The target is a transcriptional repressor from Sphingobacterium, or possibly one domain of it: MNMEILIASLTSHGHRVTTQRVHIMKHLWQKNIISNIDDLYVELRTKQLVSWATVYSTIKLLCQLGWLQLHGSEAGDKYYSWIKK

The starting binder is a nanobody, numbered sequentially along its chain: QVQLQESGGGLVQAGGSLRLSCAASGRTLGIIGMGWYRQAPGKERELVATITARRRAFYADSVRGRFTIARDNAKNTVYLQMNSLNPEDTAVYYCNALRVDYPTLELYDYWGQGTQVTVSS

Every structure and binding outcome here comes from computation, and none has been measured.

## R56L and T104R

Are R56L in CDR2 and T104R in CDR3 a good idea or a bad idea for binding? A good idea: predicted affinity rises. The binder's R56 only grazes the target's S35 and D39, whereas leucine settles against D39. Position 104 has no lasting contact with the target as either threonine or arginine. Because the mutations arrive together, neither can take the credit. This variant becomes the template.

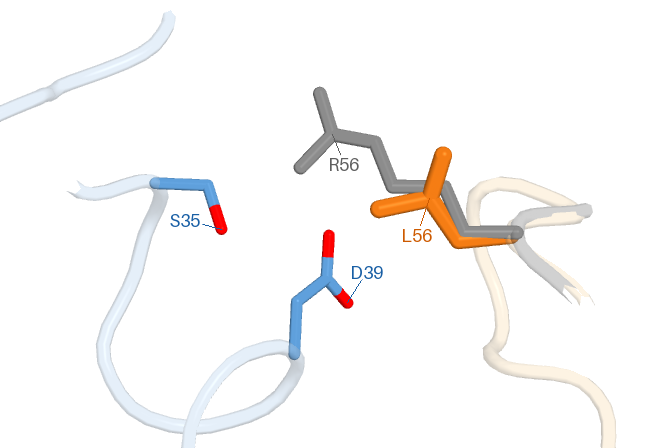
R56L beside the target's S35 and D39, with the old side chain in gray, the new one in orange and target residues in blue. In every panel, a dashed line is a polar contact in that particular model; the discussion ignores those that don't recur across predictions.

## F58K

How does F58K in CDR2 alter the interaction with the target? It is greatly diminished in the model. The phenylalanine lies across the target's V42, E43 and T46, all on one helix. Lysine forms a salt bridge with E43 but gives up the other two, and the binder's R54 loses some contact with the target's D77. An exposed charge pair seems a poor substitute for a broad aromatic surface, and F58 stays.

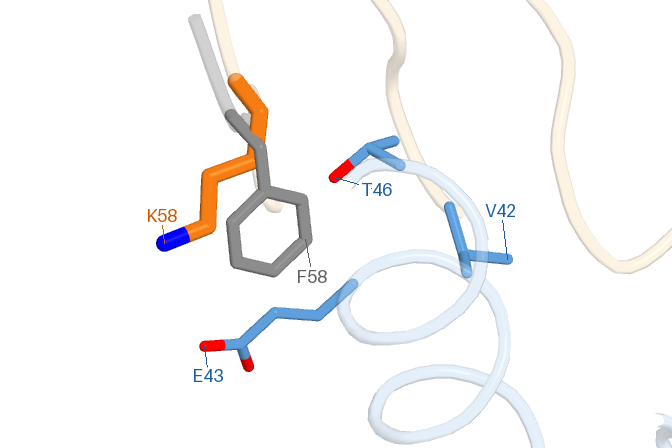
F58K with the target's V42, E43 and T46.

## D109E

Does D109E in CDR3 leave binding unchanged? Yes, predicted binding is about the same. Both aspartate and glutamate form a salt bridge with the target's R45. Arginine is long and flexible, which may let it meet an acid of either length. The template keeps D109.

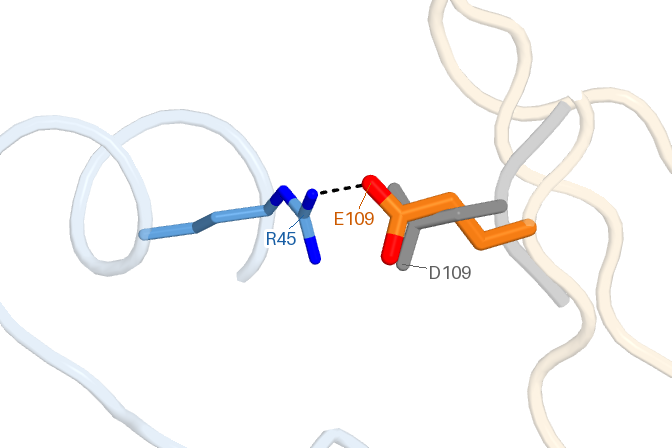
D109E with the target's R45.

## F58K and L107W

What is the effect of pairing F58K with L107W in CDR3? It is very unfavourable for predicted binding. In the template, F58 covers the target's V42, E43 and T46, while L107 rests against its Y41 and W52. With both replaced, the binder has no reliable placement, so there are no new contacts to read. F58K is already very damaging alone, which leaves the tryptophan's share unclear. Neither mutation is kept.

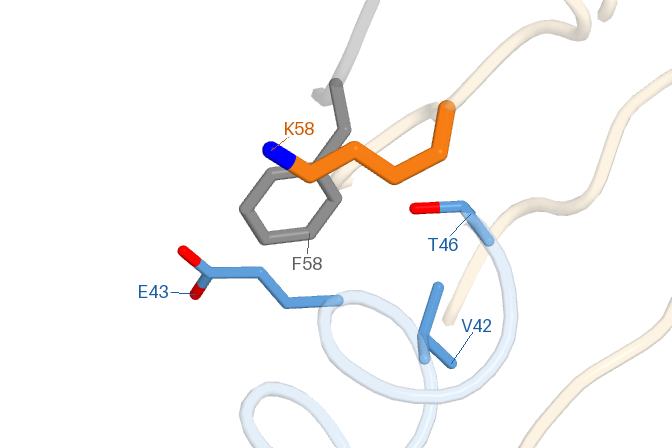
F58K with the target's V42, E43 and T46.

## G33V

Gain, loss or no change from G33V in CDR1? A large predicted loss. The glycine only just reaches the target's V42, and with valine there the model cannot settle on how the two proteins meet. There may be no room for a branched side chain, or the loop may need a backbone shape that glycine adopts more easily. G33 stays.

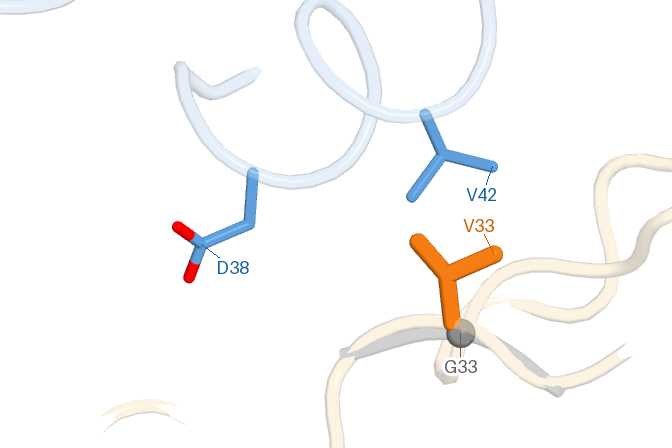
G33V laid onto the earlier design's pose, with the target's D38 and V42.

## R54I

Is R54I in CDR2 a good move or a bad one? A bad one, as modelled binding drops. The arginine touches the target's N36, D39 and D77 and forms a salt bridge with D77. Isoleucine reaches only D39. Its neighbours in the binder are affected too: T52 loses its hydrogen bond to D39, and L56 loses contact with that same aspartate. This acidic patch probably suits a long, positive side chain better than a greasy one, and the template retains R54.

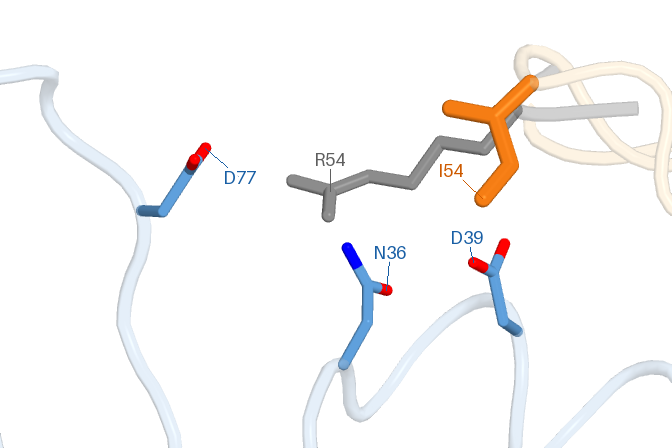
R54I with the target's N36, D39 and D77.

## T52A

What does T52A in CDR2 do to the interaction? The prediction is that it weakens. Threonine sits against the target's D39 and V42 and makes a hydrogen bond to D39. Alanine still touches both residues but has no hydroxyl to offer. That points to the hydrogen bond as a useful part of this contact, although the smaller side chain may also fit less snugly. T52 stays.

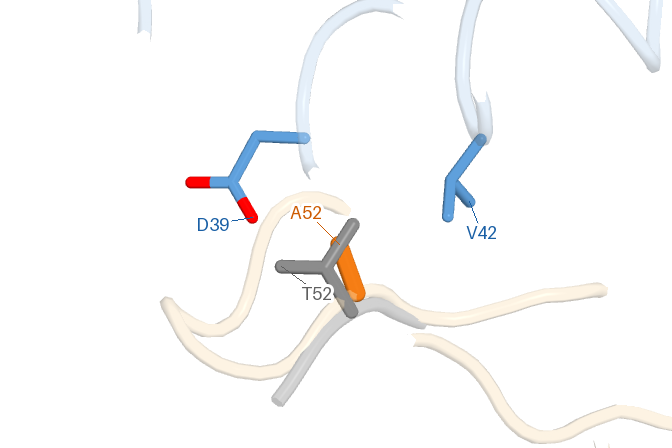
T52A with the target's D39 and V42.

## L56R

Does putting the arginine back with L56R leave binding as it is? Yes, the computed result is much the same. Like leucine, the arginine touches the target's D39. This time it also makes a hydrogen bond to S35 and a salt bridge with E43, but comes close to the target's positively charged K31, so attraction and repulsion may offset each other.

This variant differs from the starting design only by T104R. That hints that R104 contributes to the earlier predicted gain, though the contacts do not show how. The template keeps both L56 and R104.

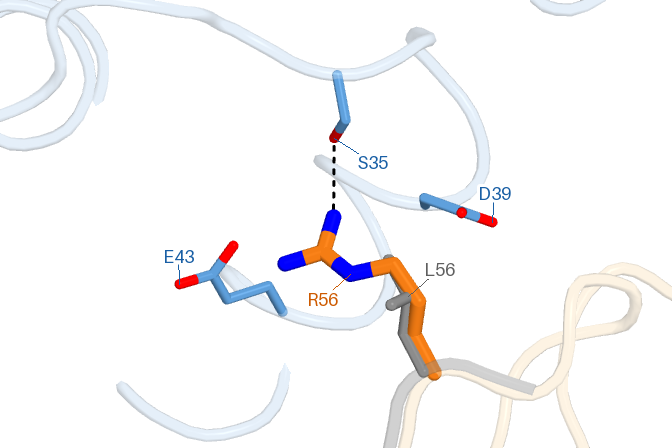
L56R with the target's S35, D39 and E43.

## L105V

How would you characterise L105V in CDR3? Unfavourable: predicted binding suffers. Leucine and valine both lie against the target's W52 and Y56, so the identity of the partners does not explain the difference. Valine is shorter and branches closer to the backbone, and it may cover the two rings less well. L105 remains.

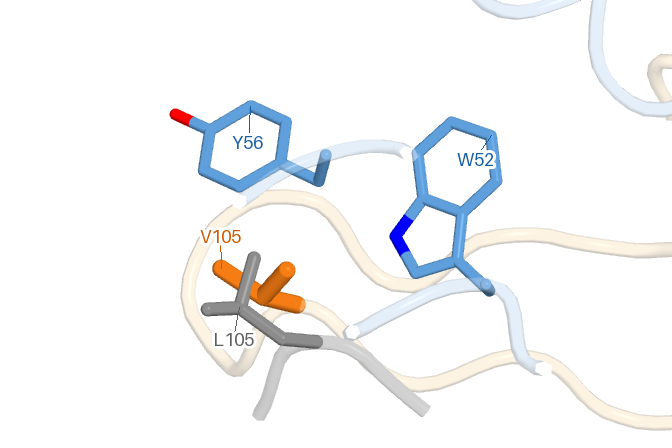
L105V with the target's W52 and Y56.

## L107W

Does L107W by itself bring a gain, a loss or no change? A loss, according to the model. The leucine touches the target's Y41 and W52. Tryptophan keeps W52 and picks up S51 and A53, but leaves Y41. Over in the binder's CDR2, R54 loses some contact with the target's D77, and L56 comes away from D39. The bulky ring may shift the whole nanobody, and it is not carried forward.

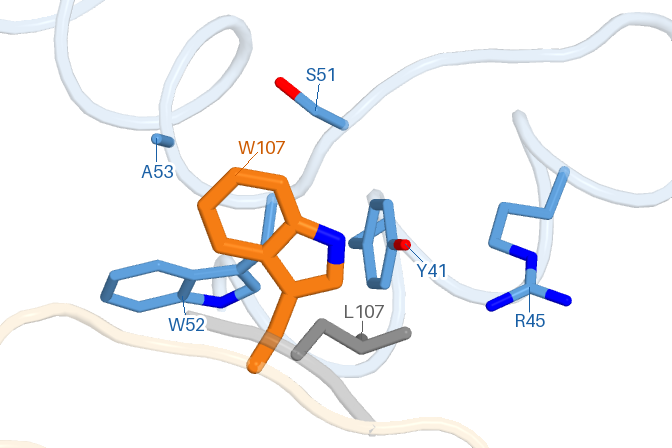
L107W with the target's Y41, R45, S51, W52 and A53.

## T52Y

Good idea or bad idea to try T52Y? Bad idea: predicted binding falls sharply. Threonine fits against the target's D39 and V42, with its hydrogen bond to D39, while the tyrosine variant has no dependable bound position. Tyrosine also carries a hydroxyl, but at the far end of a large ring that is probably too big for this spot. The template holds on to T52.

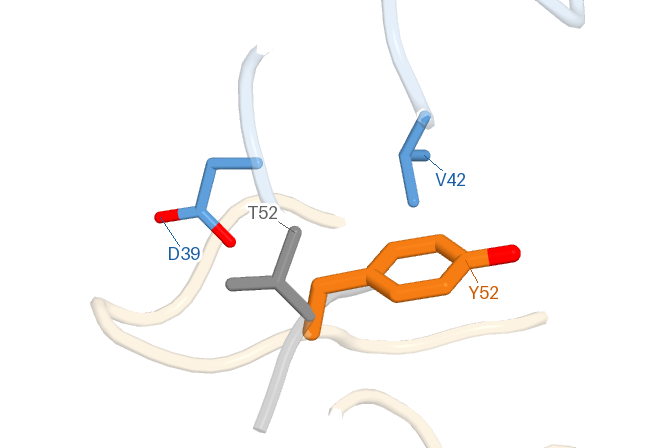
T52Y with the target's D39 and V42.

## N96D

How does N96D, at the base of CDR3, change the interaction? It leaves the modelled strength essentially unaltered. Asparagine brushes the target's R45, and aspartate turns that into a salt bridge. Meanwhile, the binder's R54 loses its contact and salt bridge with the target's D77. One charge pair may cancel the other, or the new one may add little because the binder's D109 already engages R45. N96 stays.

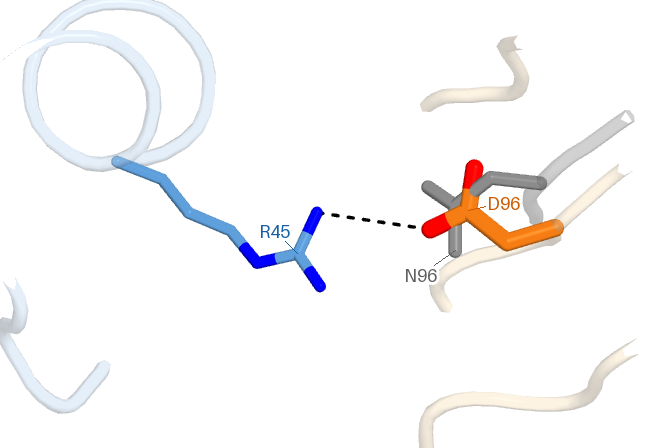
N96D with the target's R45.

## L105M

Is binding unchanged by L105M? Yes, it is predicted to hold about level. Methionine takes over leucine's contacts with the target's W52 and Y56, and the binder's R54 loses some contact with the target's D77 at no evident cost. Taken with the valine result, this suggests that position 105 needs a hydrophobic side chain with enough reach, and that its exact shape matters less. The template keeps leucine.

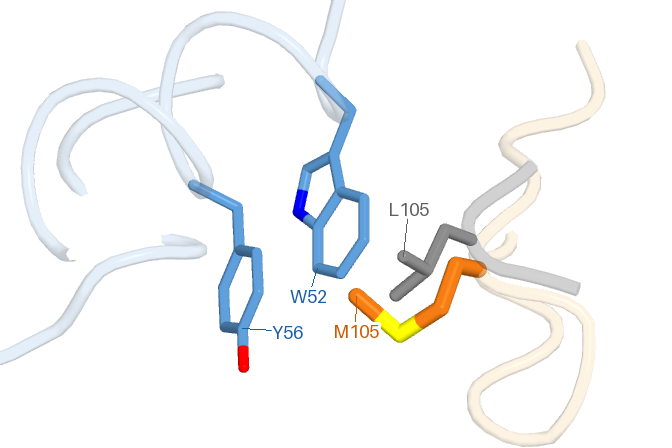
L105M with the target's W52 and Y56.

## N96I

What effect does N96I have on binding? A neutral one, with little difference in the prediction. Isoleucine, like asparagine, makes only glancing contact with the target's R45. Amide, acidic and hydrophobic side chains all fare similarly here, so position 96 appears to be peripheral. The template is unchanged.

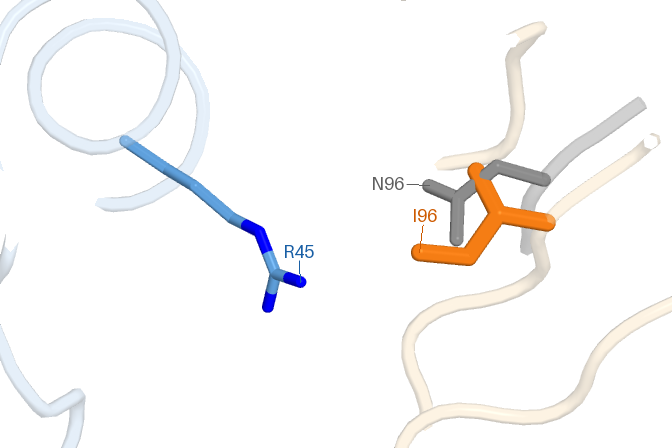
N96I with the target's R45.

## V100S and Y102F

Gain, loss or no change from V100S together with Y102F, both in CDR3? A heavy loss in predicted binding. Valine rests on the target's W52, which serine hardly reaches. Tyrosine touches the target's D38 and W52 and makes a hydrogen bond to D38, whereas phenylalanine lacks the hydroxyl, leaves D38 and lies against W52 and Y56. The binder's R54 also loses some contact with the target's D77.

The variant thus gives up a hydrophobic contact and a hydrogen bond at once. Either could matter, and their shares cannot be separated. Both mutations are dropped.

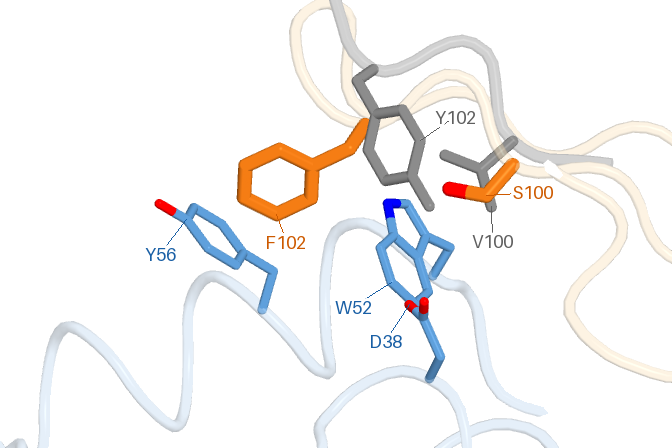
V100S and Y102F with the target's D38, W52 and Y56.

## T52D

Is T52D a good idea or a bad one? A bad one, with a steep fall in predicted affinity. Threonine's hydrogen bond to the target's D39 and its contact with V42 give way to a complex the model cannot place with confidence. Aspartate would put a negative charge beside D39, so repulsion is a likely cause. Alanine, tyrosine and aspartate all fall short here, suggesting a need for a small, uncharged hydrogen bond donor. T52 stays.

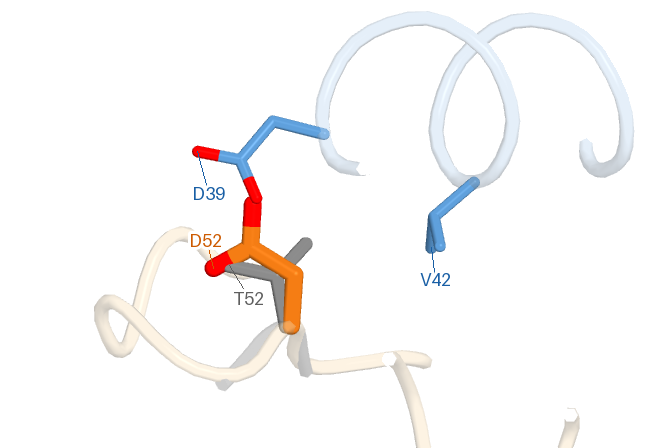
T52D laid onto the earlier design's pose, with the target's D39 and V42.

## V100R

How does V100R affect the interaction? It is diminished in the model. Arginine abandons valine's contact with the target's W52 and forms a salt bridge with D38. The binder's Y102 loses its own hydrogen bond to D38, perhaps displaced by the newcomer. Elsewhere, the binder's L98 gains contact with the target's Y41, while R54 loses its contact and salt bridge with D77. The new charge pair apparently fails to repay what it disturbs, and V100 remains.

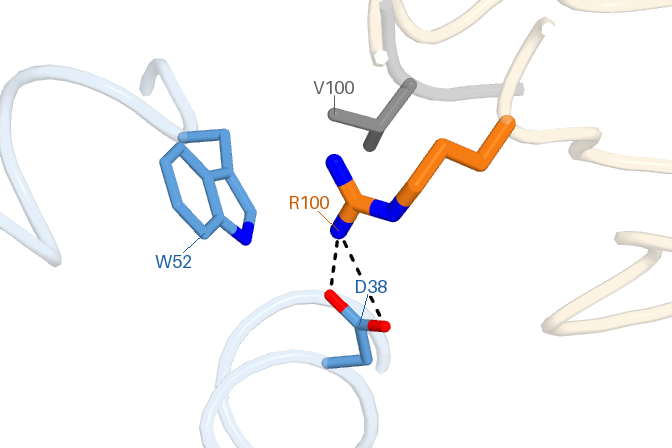
V100R with the target's D38 and W52.

## L107D

Does L107D leave binding unchanged? No, predicted binding goes up. Aspartate keeps leucine's contacts with the target's Y41 and W52 and adds S51. It also makes hydrogen bonds to Y41 and to the backbone of W52, plus a salt bridge with R45. Nearby, the binder's I32 now touches the target's Y41, and L98 touches both Y41 and V42. The binder's R54 loses its contact and salt bridge with D77, so that pairing looks dispensable.

Although aromatic residues line this site, it offers polar partners that leucine cannot use and tryptophan does not engage. A compact acid seems to satisfy several at once. This variant becomes the template.

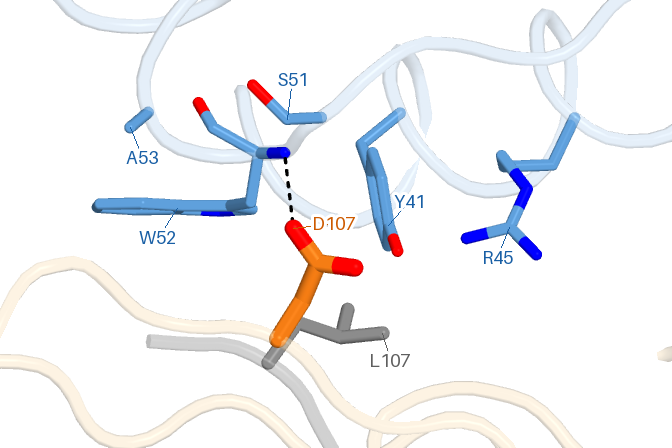
L107D with the target's Y41, R45, S51, W52 and A53.

## L56K

How does L56K bear on binding? It is neutral, with predicted affinity roughly steady. Lysine touches the target's D39 as leucine does, without forming a salt bridge, and the binder's R54 gains some contact with D39. Leucine, arginine and lysine all seem acceptable at this position. The template keeps L56.

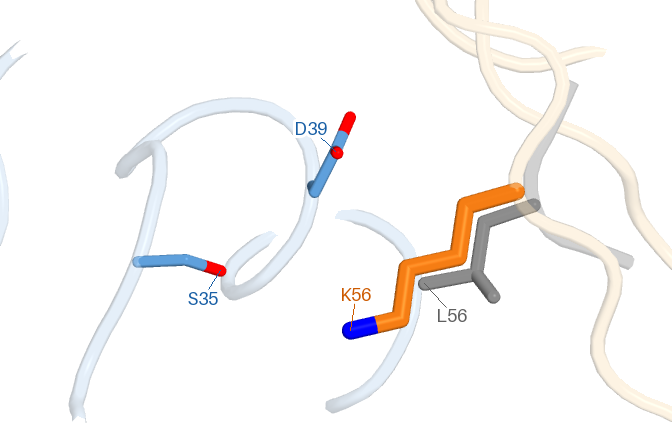
L56K with the target's S35 and D39.

## What this target wants

The best design carries R56L, T104R and L107D. Its predicted binding is far better than that of the starting nanobody, and its interface is modelled with moderate confidence.

Its sequence is: QVQLQESGGGLVQAGGSLRLSCAASGRTLGIIGMGWYRQAPGKERELVATITARRLAFYADSVRGRFTIARDNAKNTVYLQMNSLNPEDTAVYYCNALRVDYPRLEDYDYWGQGTQVTVSS

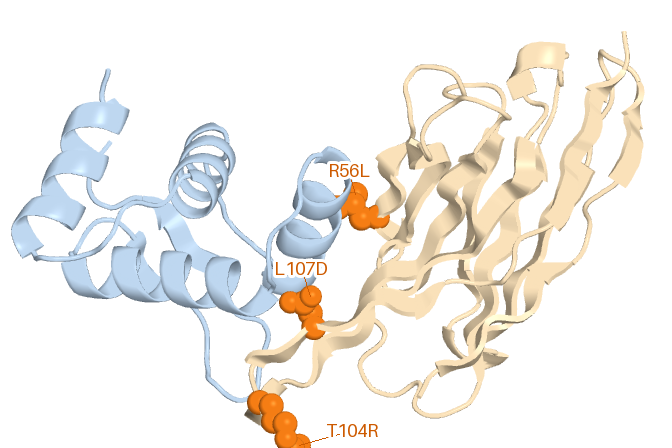
The final complex, with the target in pale blue, the binder in pale orange and the side chains that differ from the start as orange spheres.

The predictions favour a binder that covers the target's helical surface from D38 to T46 and the neighbouring rings of W52 and Y56. Around the target's D39, they favour a small hydrogen bond donor at binder position 52 and a long, positive side chain at 54, where arginine forms a salt bridge with D39 in the best design. They also favour glycine at 33 and an aromatic ring at 58, lying over the target's E43 and T46.

In CDR3, the preferred arrangement sets valine at 100 and leucine or methionine at 105 against the target's W52, with tyrosine at 102 bonding to its D38. The clearest predicted gain from a single mutation is aspartate at 107, which engages the target's Y41, R45 and W52 backbone together. Either acid serves at 109, while 56 and 96 tolerate varied side chains. R104 may help, for reasons the contacts do not reveal.

The predictions argue against added bulk at binder positions 33, 52 and 107, an acid at 52, a shorter side chain at 105, and trading the hydrophobic contacts at 58 or 100 for a lone salt bridge. On this target, a new charge pair seems to pay best when it comes with hydrogen bonds and preserves the packing around it.